# Nanobody substitutions against a gamma-glutamylcyclotransferase family protein

The target is a gamma-glutamylcyclotransferase family protein from Verrucomicrobiales.

Target sequence: MRLFVYGTLKRGLCNHGWMAGQQFIAEARTAPEYRMVDCGGYPGMFAVKLGGVSILGEIWEVDEAGRQKLDILEDVEGGEYALEPVQLMDDNDAAATDGVMEPVYTYIYKWTVVRMPDAGTDWRT

Starting nanobody, numbered sequentially along the chain: QLQLVESGGGLVQAGGSMRLSCAASGTAIINAVGWHRQAPGKQRELVANISSTFILYDDSVKGRFTISRDNTKNTVYLQMNSLKVEDTAVYYCAARAPDPARGGVIHKYWGQGTQVTVSS

In silico complex, binder last:
């Protein structure tokens, strides 16, 4: 499956080791329909109807075993994050969109974000 | 390695109060820590979470439950007031913290859980 990562899983960041054995495809950004918050030293991205921004991240090809490990990290069972389709900006790298039209998924933050600090468009830690 | 030890669970009458404690081992930095619960036949759900920047409550417990943190004791508390039968569950402490043995990778750690039973 194709996965968009925007947080600690990105290359050079603290959780990138969870991507071991998976394939980097391209850098990308979302459509301007999202916001990102600081959840306590790690980010959460969610869709908004108004006032959205384009979040910077990376597209990866992830196998089933890799996805299962990431679901544990993201606490999908507990409902902290959910794996959902993401809308990408049309001007992303042609290699990321060339060939078969496959959905790209991302881990959407599902806990309420009221009063969480805004984290901008590019998570760097 | 981070270990979480819950205490304070037990049996209580509806309308009563109870305080849960979650002691974290060591001096590790904890990014976020909180309480989850799982009732029989239900999925585990968030109850409350605390970080350096915010406190979060599930809507079902707002005004009744208070999460707090004592950094000098590496302990997180859940004060539960006005308890209802539907609060009956196993309560788990959970924390997101760096794992120093793995290059500071942020991991989610779980306690073993403590039973809370609210009788009518």
């Amino acid at each position: 499956m194709r996965l968009f990562v925007y947080g600690t899983l990105k290359r050079g960041l603290c959780n990138h080791g969870w991507m071991a054995g998976q394939q980097f495809i391209a850098e990308a950004r979302t459509a301007p329909e999202y916001r990102m918050v600081d959840c306590g030293g790690y980010p959460g991205m969610f869709a908004v109807k108004l006032g959205g921004v384009s979040i910077l991240g990376e597209i990866w090809e992830v196998d089933e075993a890799g996805r299962q490990k990431l679901d544990i990290l993201e606490d999908v069972e507990g409902g902290e994050y959910a794996l959902e389709p993401v809308q990408l900006m049309d001007d992303n790298d042609a290699a990321a969109t060339d060939g078969v039209m496959e959905p790209v998924y991302t881990y959407i933050y599902k806990w309420t974000v009221v009063r969480m600090p805004d984290a901008g468009t590019d998570w760097r830690t | 390695q981070l270990q979480l030890v819950e205490s304070g669970g037990g049996l209580v009458q509806a309308g009563g109060s109870m305080r849960l404690s979650c002691a974290a081992s060591g001096t590790a930095i904890i990014n976020a820590v909180g309480w989850h619960r799982q009732a029989p036949g239900k999925q585990r759900e968030l109850v409350a979470n605390i970080s350096s920047t915010f406190i979060l409550y599930d809507d079902s417990v707002k005004g009744r439950f208070t999460i707090s943190r004592d950094n000098t004791k590496n302990t997180v508390y859940l004060q539960m007031n006005s308890l209802k039968v539907e609060d009956t569950a196993v309560y788990y402490c959970a924390a997101r913290a760096p794992d120093p043995a793995r290059g500071g990778v942020i991991h989610k750690y779980w306690g073993q859980g403590t039973q809370v039973t609210v009788s009518s």

All structures and binding effects described here are inferred by computation, not measured.

## CDR3 and CDR2 at the interface

Problem 1. The binder's Ile106, in CDR3, rests against target Cys14, while its backbone hydrogen-bonds to target Asn15. What does I106Y do?

Solution. The variant is predicted to bind far more weakly, so the starting sequence remains the working design, the one on which the next trial builds. No reliable bound arrangement emerges. Tyrosine may be too bulky for this site.

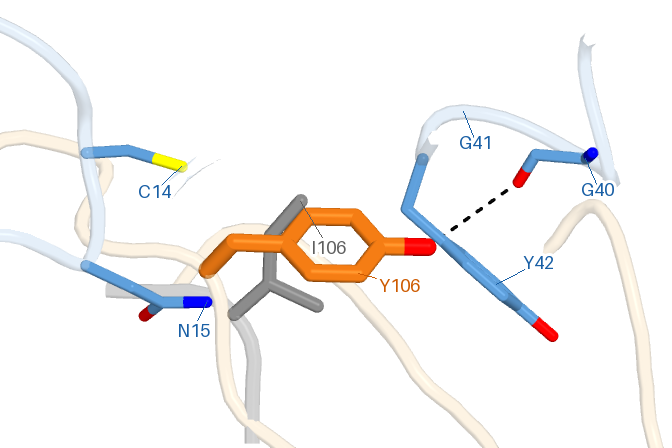
I106Y, with the old side chain in gray, the new one in orange, and target residues including Cys14, Asn15 and Tyr42 in blue. The close-ups each come from a single predicted structure, whose polar contacts are dashed; a bond that most other predictions lack is treated as absent in the text.

Problem 2. In the binder's CDR2, Asn49 touches target Trp111, and Phe54 lies against target Cys39 and Met116. How does N49D+F54I fare?

Solution. It is a much poorer predicted binder, with no dependable placement on the target. A charge beside tryptophan could be costly, as could losing the aromatic ring, but this trial cannot separate the two.

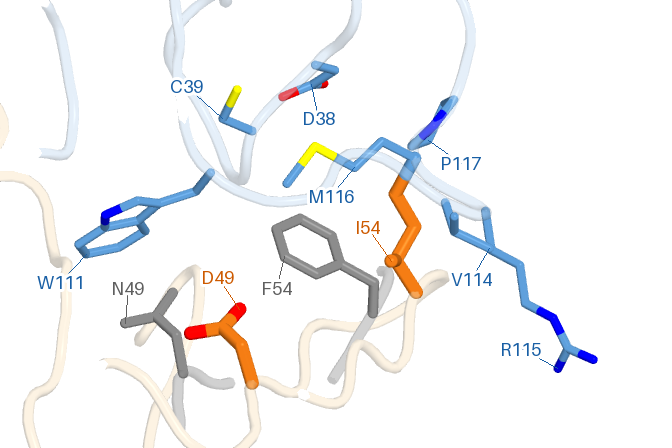
N49D+F54I near target Cys39, Trp111 and Met116.

Problem 3. In CDR3, binder Val105 touches target Trp18, and binder Lys108 forms salt bridges with target Asp75 and Glu80. What follows from V105M+K108N?

Solution. The predicted effect is strongly negative, and the new contacts are uncertain. Neutral asparagine cannot replace lysine's charge pairing, which is a plausible cause, although the longer methionine may contribute.

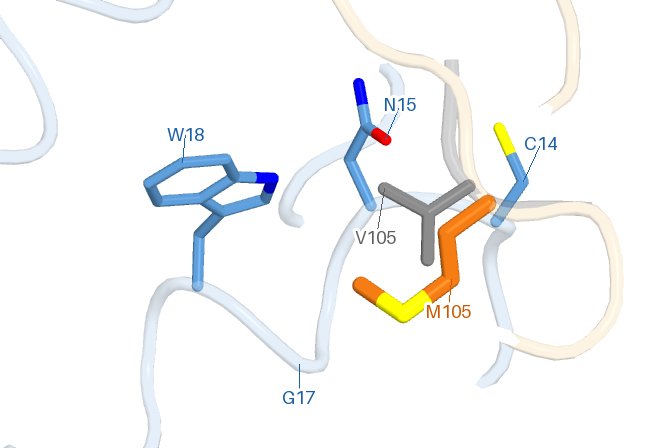
V105M overlaid on the earlier design's pose, near target Asn15 and Trp18.

Problem 4. F54Y adds a hydroxyl to the binder ring that meets target Cys39 and Met116. Does it matter?

Solution. Yes, the variant is predicted to bind more weakly and is set aside. Its position on the target is unresolved, but a polar hydroxyl may be poorly accommodated beside these largely nonpolar, sulfur-containing side chains.

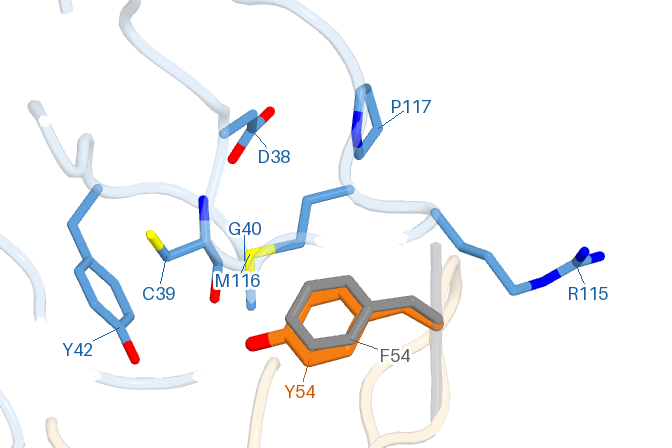
F54Y overlaid on the earlier design's pose, near target Cys39, Arg115 and Met116.

## Around the target's Trp18, Glu80, Cys14 and Cys39

Problem 5. The binder's His107, in CDR3, leans on Trp18 in a target helix. What is the effect of H107L?

Solution. This is a better predicted binder, and H107L enters the working design. Leu107 keeps the Trp18 contact, while binder Phe54 gains one with target Arg115. Nonpolar leucine probably suits tryptophan's broad ring better than the more polar histidine does.

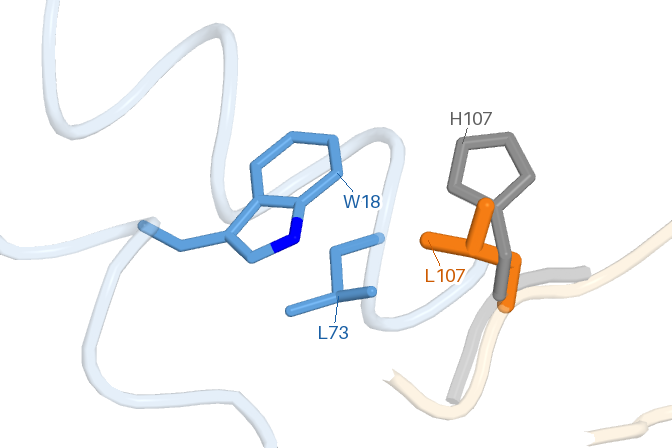
H107L beside target Trp18 and Leu73.

Problem 6. Binder Arg96, in CDR3, touches target Tyr42, hydrogen-bonds to the backbone of target Leu73 and forms a salt bridge with target Glu80. Binder Ile106 meets target Cys14 and Asn15. How does R96M+I106T compare?

Solution. It is predicted to bind much more weakly, and no convincing complex forms. Methionine lacks arginine's charge and side-chain hydrogen-bond donors, while threonine offers less nonpolar surface than isoleucine. Either loss could be responsible.

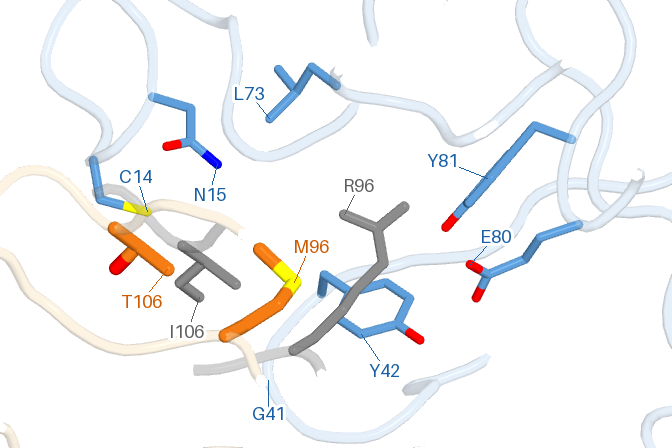
R96M+I106T among target Cys14, Asn15, Tyr42, Leu73 and Glu80.

Problem 7. Binder Phe54 now contacts target Cys39, Arg115 and Met116, and binder Ile106 still meets target Cys14 and Asn15. What happens when F54W+I106Y enlarges both?

Solution. The predicted effect is negative, so the pair is dropped. Trp54 touches Cys39 and Met116 but not Arg115, and binder Thr53 leaves target Pro117. Tyr106 keeps the old contacts, reaches target Gly41 and Tyr42, and hydrogen-bonds to the backbone of target Gly40. These additions may come at a cost in fit.

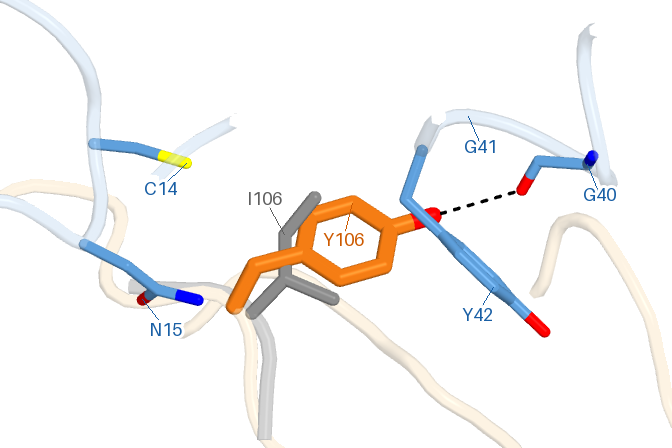
I106Y near target Cys14, Gly40, Gly41 and Tyr42.

Problem 8. I106R puts a long, charged side chain where the binder's isoleucine meets target Cys14 and Asn15. What results?

Solution. A far poorer predicted binder results, with no trustworthy bound structure. The charge may lack a partner in a spot better suited to a hydrocarbon side chain.

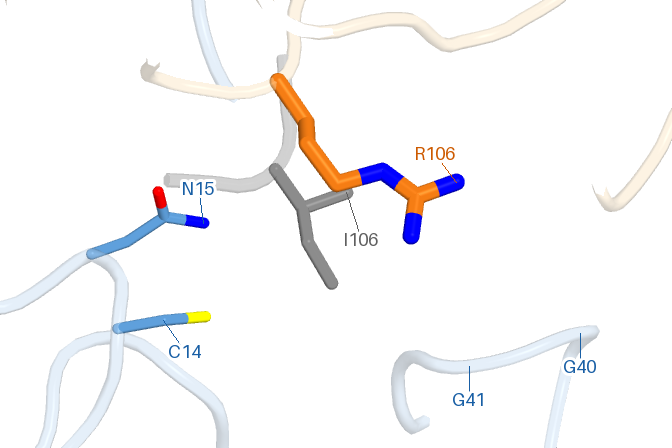
I106R beside target Cys14, Asn15, Gly40 and Gly41.

Problem 9. Binder Arg96 engages target Tyr42, Leu73 and Glu80. What does an aromatic replacement, R96W, do?

Solution. The variant is predicted to bind far more weakly and cannot be placed with confidence. Tryptophan could in principle stack with tyrosine, but it is rigid and cannot form the salt bridge, which probably matters more.

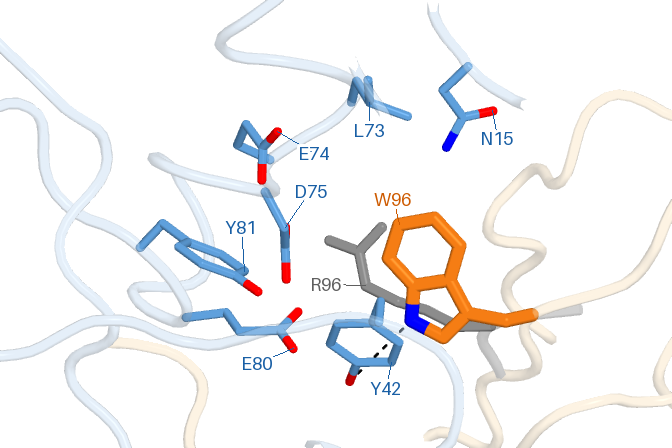
R96W among target Tyr42, Leu73, Glu74 and Glu80.

Problem 10. The working design carries Leu107, with its Ile106 still against target Cys14 and Asn15. How does I106Y alone behave in this background?

Solution. Again the predicted effect is strongly negative, and the contacts are unresolved. Crowding remains a plausible cause. The penalty is milder in trial 7, which differs only by F54W, suggesting that Trp54 helps, at least alongside Tyr106.

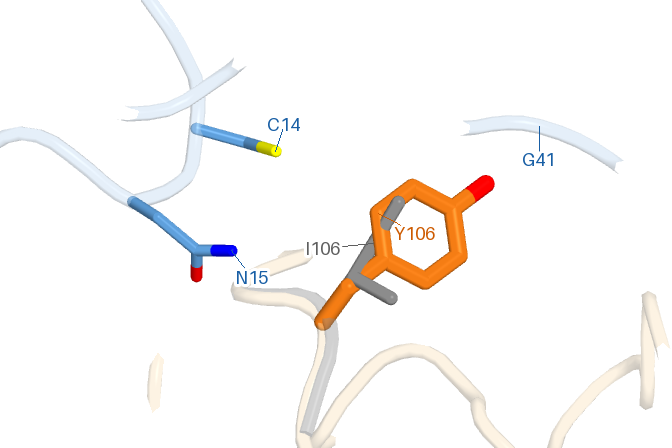
I106Y next to target Cys14, Asn15 and Gly41.

Problem 11. Binder Phe54 lies on target Cys39, Arg115 and Met116, and binder Ile106 meets target Cys14 and Asn15. What about F54W+I106L?

Solution. The variant is predicted to bind more tightly, and both substitutions join the working design. Trp54 keeps phenylalanine's partners, although binder Thr53 loses target Pro117. Leu106 retains the backbone hydrogen bond to Asn15 and trades Cys14 for target Tyr42. A broader ring and a differently branched aliphatic side chain may each improve the fit, but neither can take sole credit.

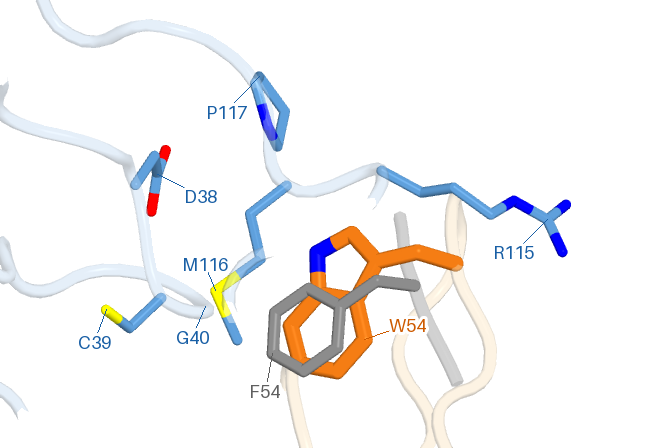
F54W near target Cys39, Arg115, Met116 and Pro117.

## The target's Gly40 loop and its surroundings

Problem 12. The binder's Asn31, in CDR1, sits against target Gly40. How does N31Y fare?

Solution. It is a poorer predicted binder, so Asn31 stays. Tyr31 spreads over target Gly40 and Gly41, and that wider contact does not explain the decline.

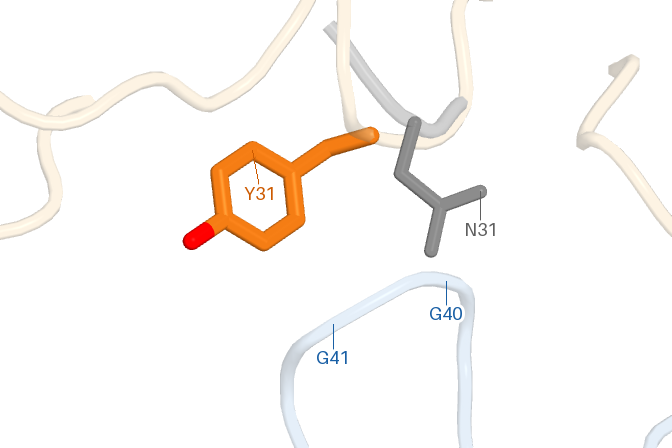
N31Y beside target Gly40 and Gly41.

Problem 13. Binder Gly104, in CDR3, only grazes target Cys14. What happens when G104L gives it a side chain?

Solution. The variant is predicted to bind more weakly. Leu104 still hardly reaches Cys14. Elsewhere, binder Leu106 switches from target Tyr42 to Cys14, and binder Leu56 loses a contact with target Met116. Glycine may permit a loop shape that leucine disturbs.

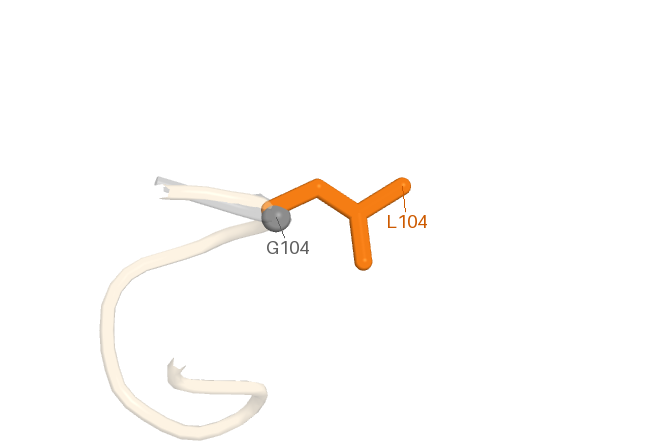
G104L, with no target residue near enough to be drawn.

Problem 14. Binder Trp54 covers target Cys39, Arg115 and Met116, while binder Arg96 engages target Tyr42, Leu73 and Glu80. What does W54Y+R96L do?

Solution. The predicted effect is large and negative, leaving no reliable picture of the complex. Both substitutions are suspect, since tyrosine at 54 and the replacement of Arg96 each fare poorly in earlier trials.

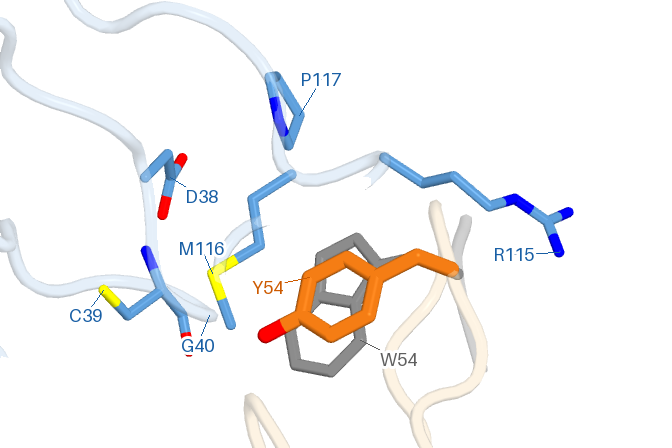
W54Y overlaid on the earlier design's pose, near target Cys39, Arg115 and Met116.

Problem 15. R96Q places a neutral hydrogen-bonding side chain where the binder's arginine meets target Tyr42, Leu73 and Glu80. How does it compare?

Solution. It is a much poorer predicted binder, without a settled position on the target. Polarity alone seems insufficient. Like the other replacements tried here, glutamine lacks arginine's combination of reach and positive charge.

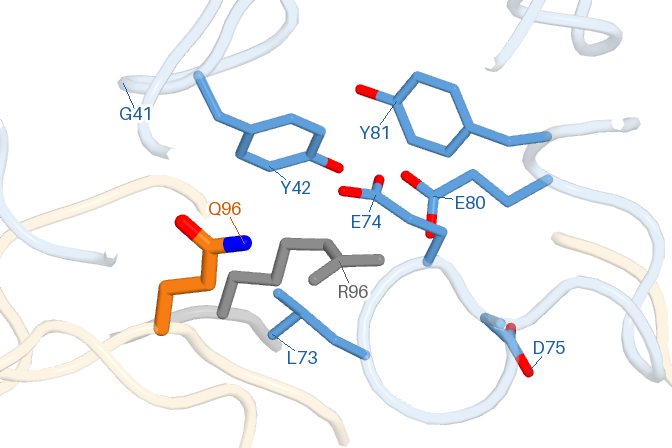
R96Q among target Tyr42, Leu73, Glu74 and Glu80.

Problem 16. Binder Pro98, in CDR3, makes no consistent contact with the target. What follows from P98R?

Solution. The variant is predicted to bind far more tightly and becomes the working design. Arg98 lies against target Cys14 and hydrogen-bonds to the backbone of target Gly41. Binder Arg96 gains a hydrogen bond to the backbone of target Glu74, while binder Asn31 and Leu56 lose their packing against target Gly40 and Met116, respectively. Arginine probably spans a gap that proline cannot, and removing proline may also let the loop adjust.

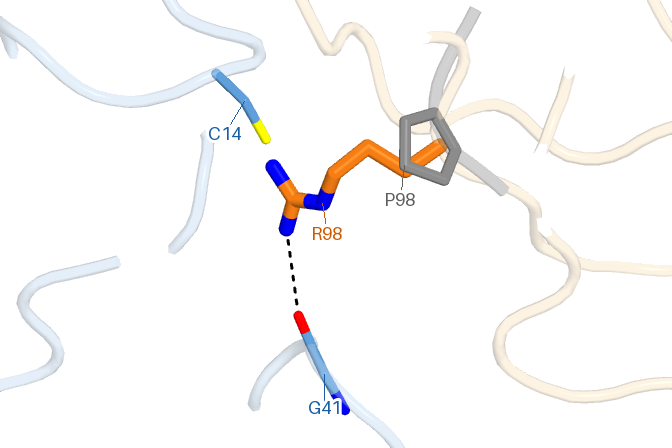
P98R beside target Cys14 and Gly41.

Problem 17. In CDR1, binder Asn31 now hydrogen-bonds to the backbone of target Gly40 and touches target Tyr42. Its neighbor Ala32 just brushes target Cys39 and Tyr42. What does N31Y+A32V do?

Solution. Predicted binding is essentially unchanged, and the pair is not adopted. Tyr31 rests on target Gly40 and Gly41 without the hydrogen bond, and Val32 touches Gly40. Binder Arg96 loses its bond to target Glu74, and binder Arg98 leaves target Cys14. The gains and losses may cancel.

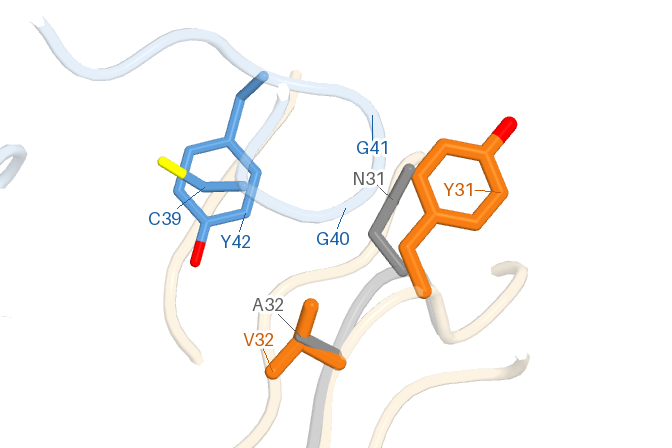
N31Y+A32V along target Cys39, Gly40, Gly41 and Tyr42.

## The whole interface

The best design of the series carries F54W+P98R+I106L+H107L. It is predicted to bind far more tightly than the start, with a confidently modelled interface.

Final sequence: QLQLVESGGGLVQAGGSMRLSCAASGTAIINAVGWHRQAPGKQRELVANISSTWILYDDSVKGRFTISRDNTKNTVYLQMNSLKVEDTAVYYCAARARDPARGGVLLKYWGQGTQVTVSS

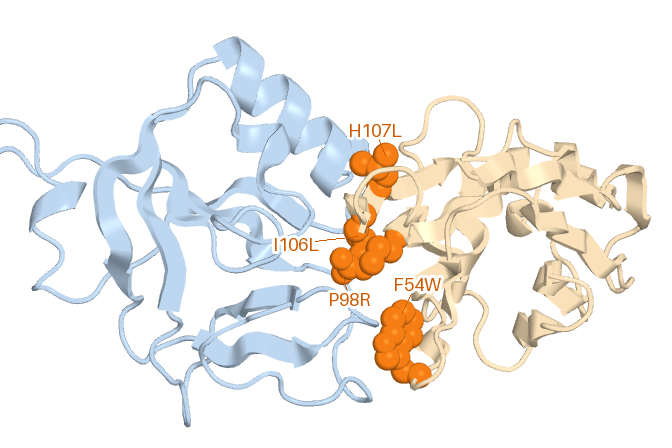
The final complex, with the target in pale blue, the binder in pale orange and the side chains that differ from the start as orange spheres.

The predictions favor positive charge facing the target's acidic patch. Binder Arg96 pairs with target Glu80, binder Lys108 with target Asp75 and Glu80, and framework Arg44 with target Asp75. They also favor arginine at binder position 98, where it reaches the backbone of target Gly41.

For packing, the preferred binder has Leu107 on target Trp18, together with Leu106 on target Tyr42 and Trp54 across target Cys39, Arg115 and Met116. Binder His36, Leu46 and Asn49 surround target Trp111, although none is tested alone.

On the binder, the predictions argue against replacing Arg96, putting tyrosine or arginine at 106, or putting tyrosine at 54, and, less directly, against removing the charge at 108. They favor keeping Asn31 and Gly104, where the larger side chains tried bring no predicted gain.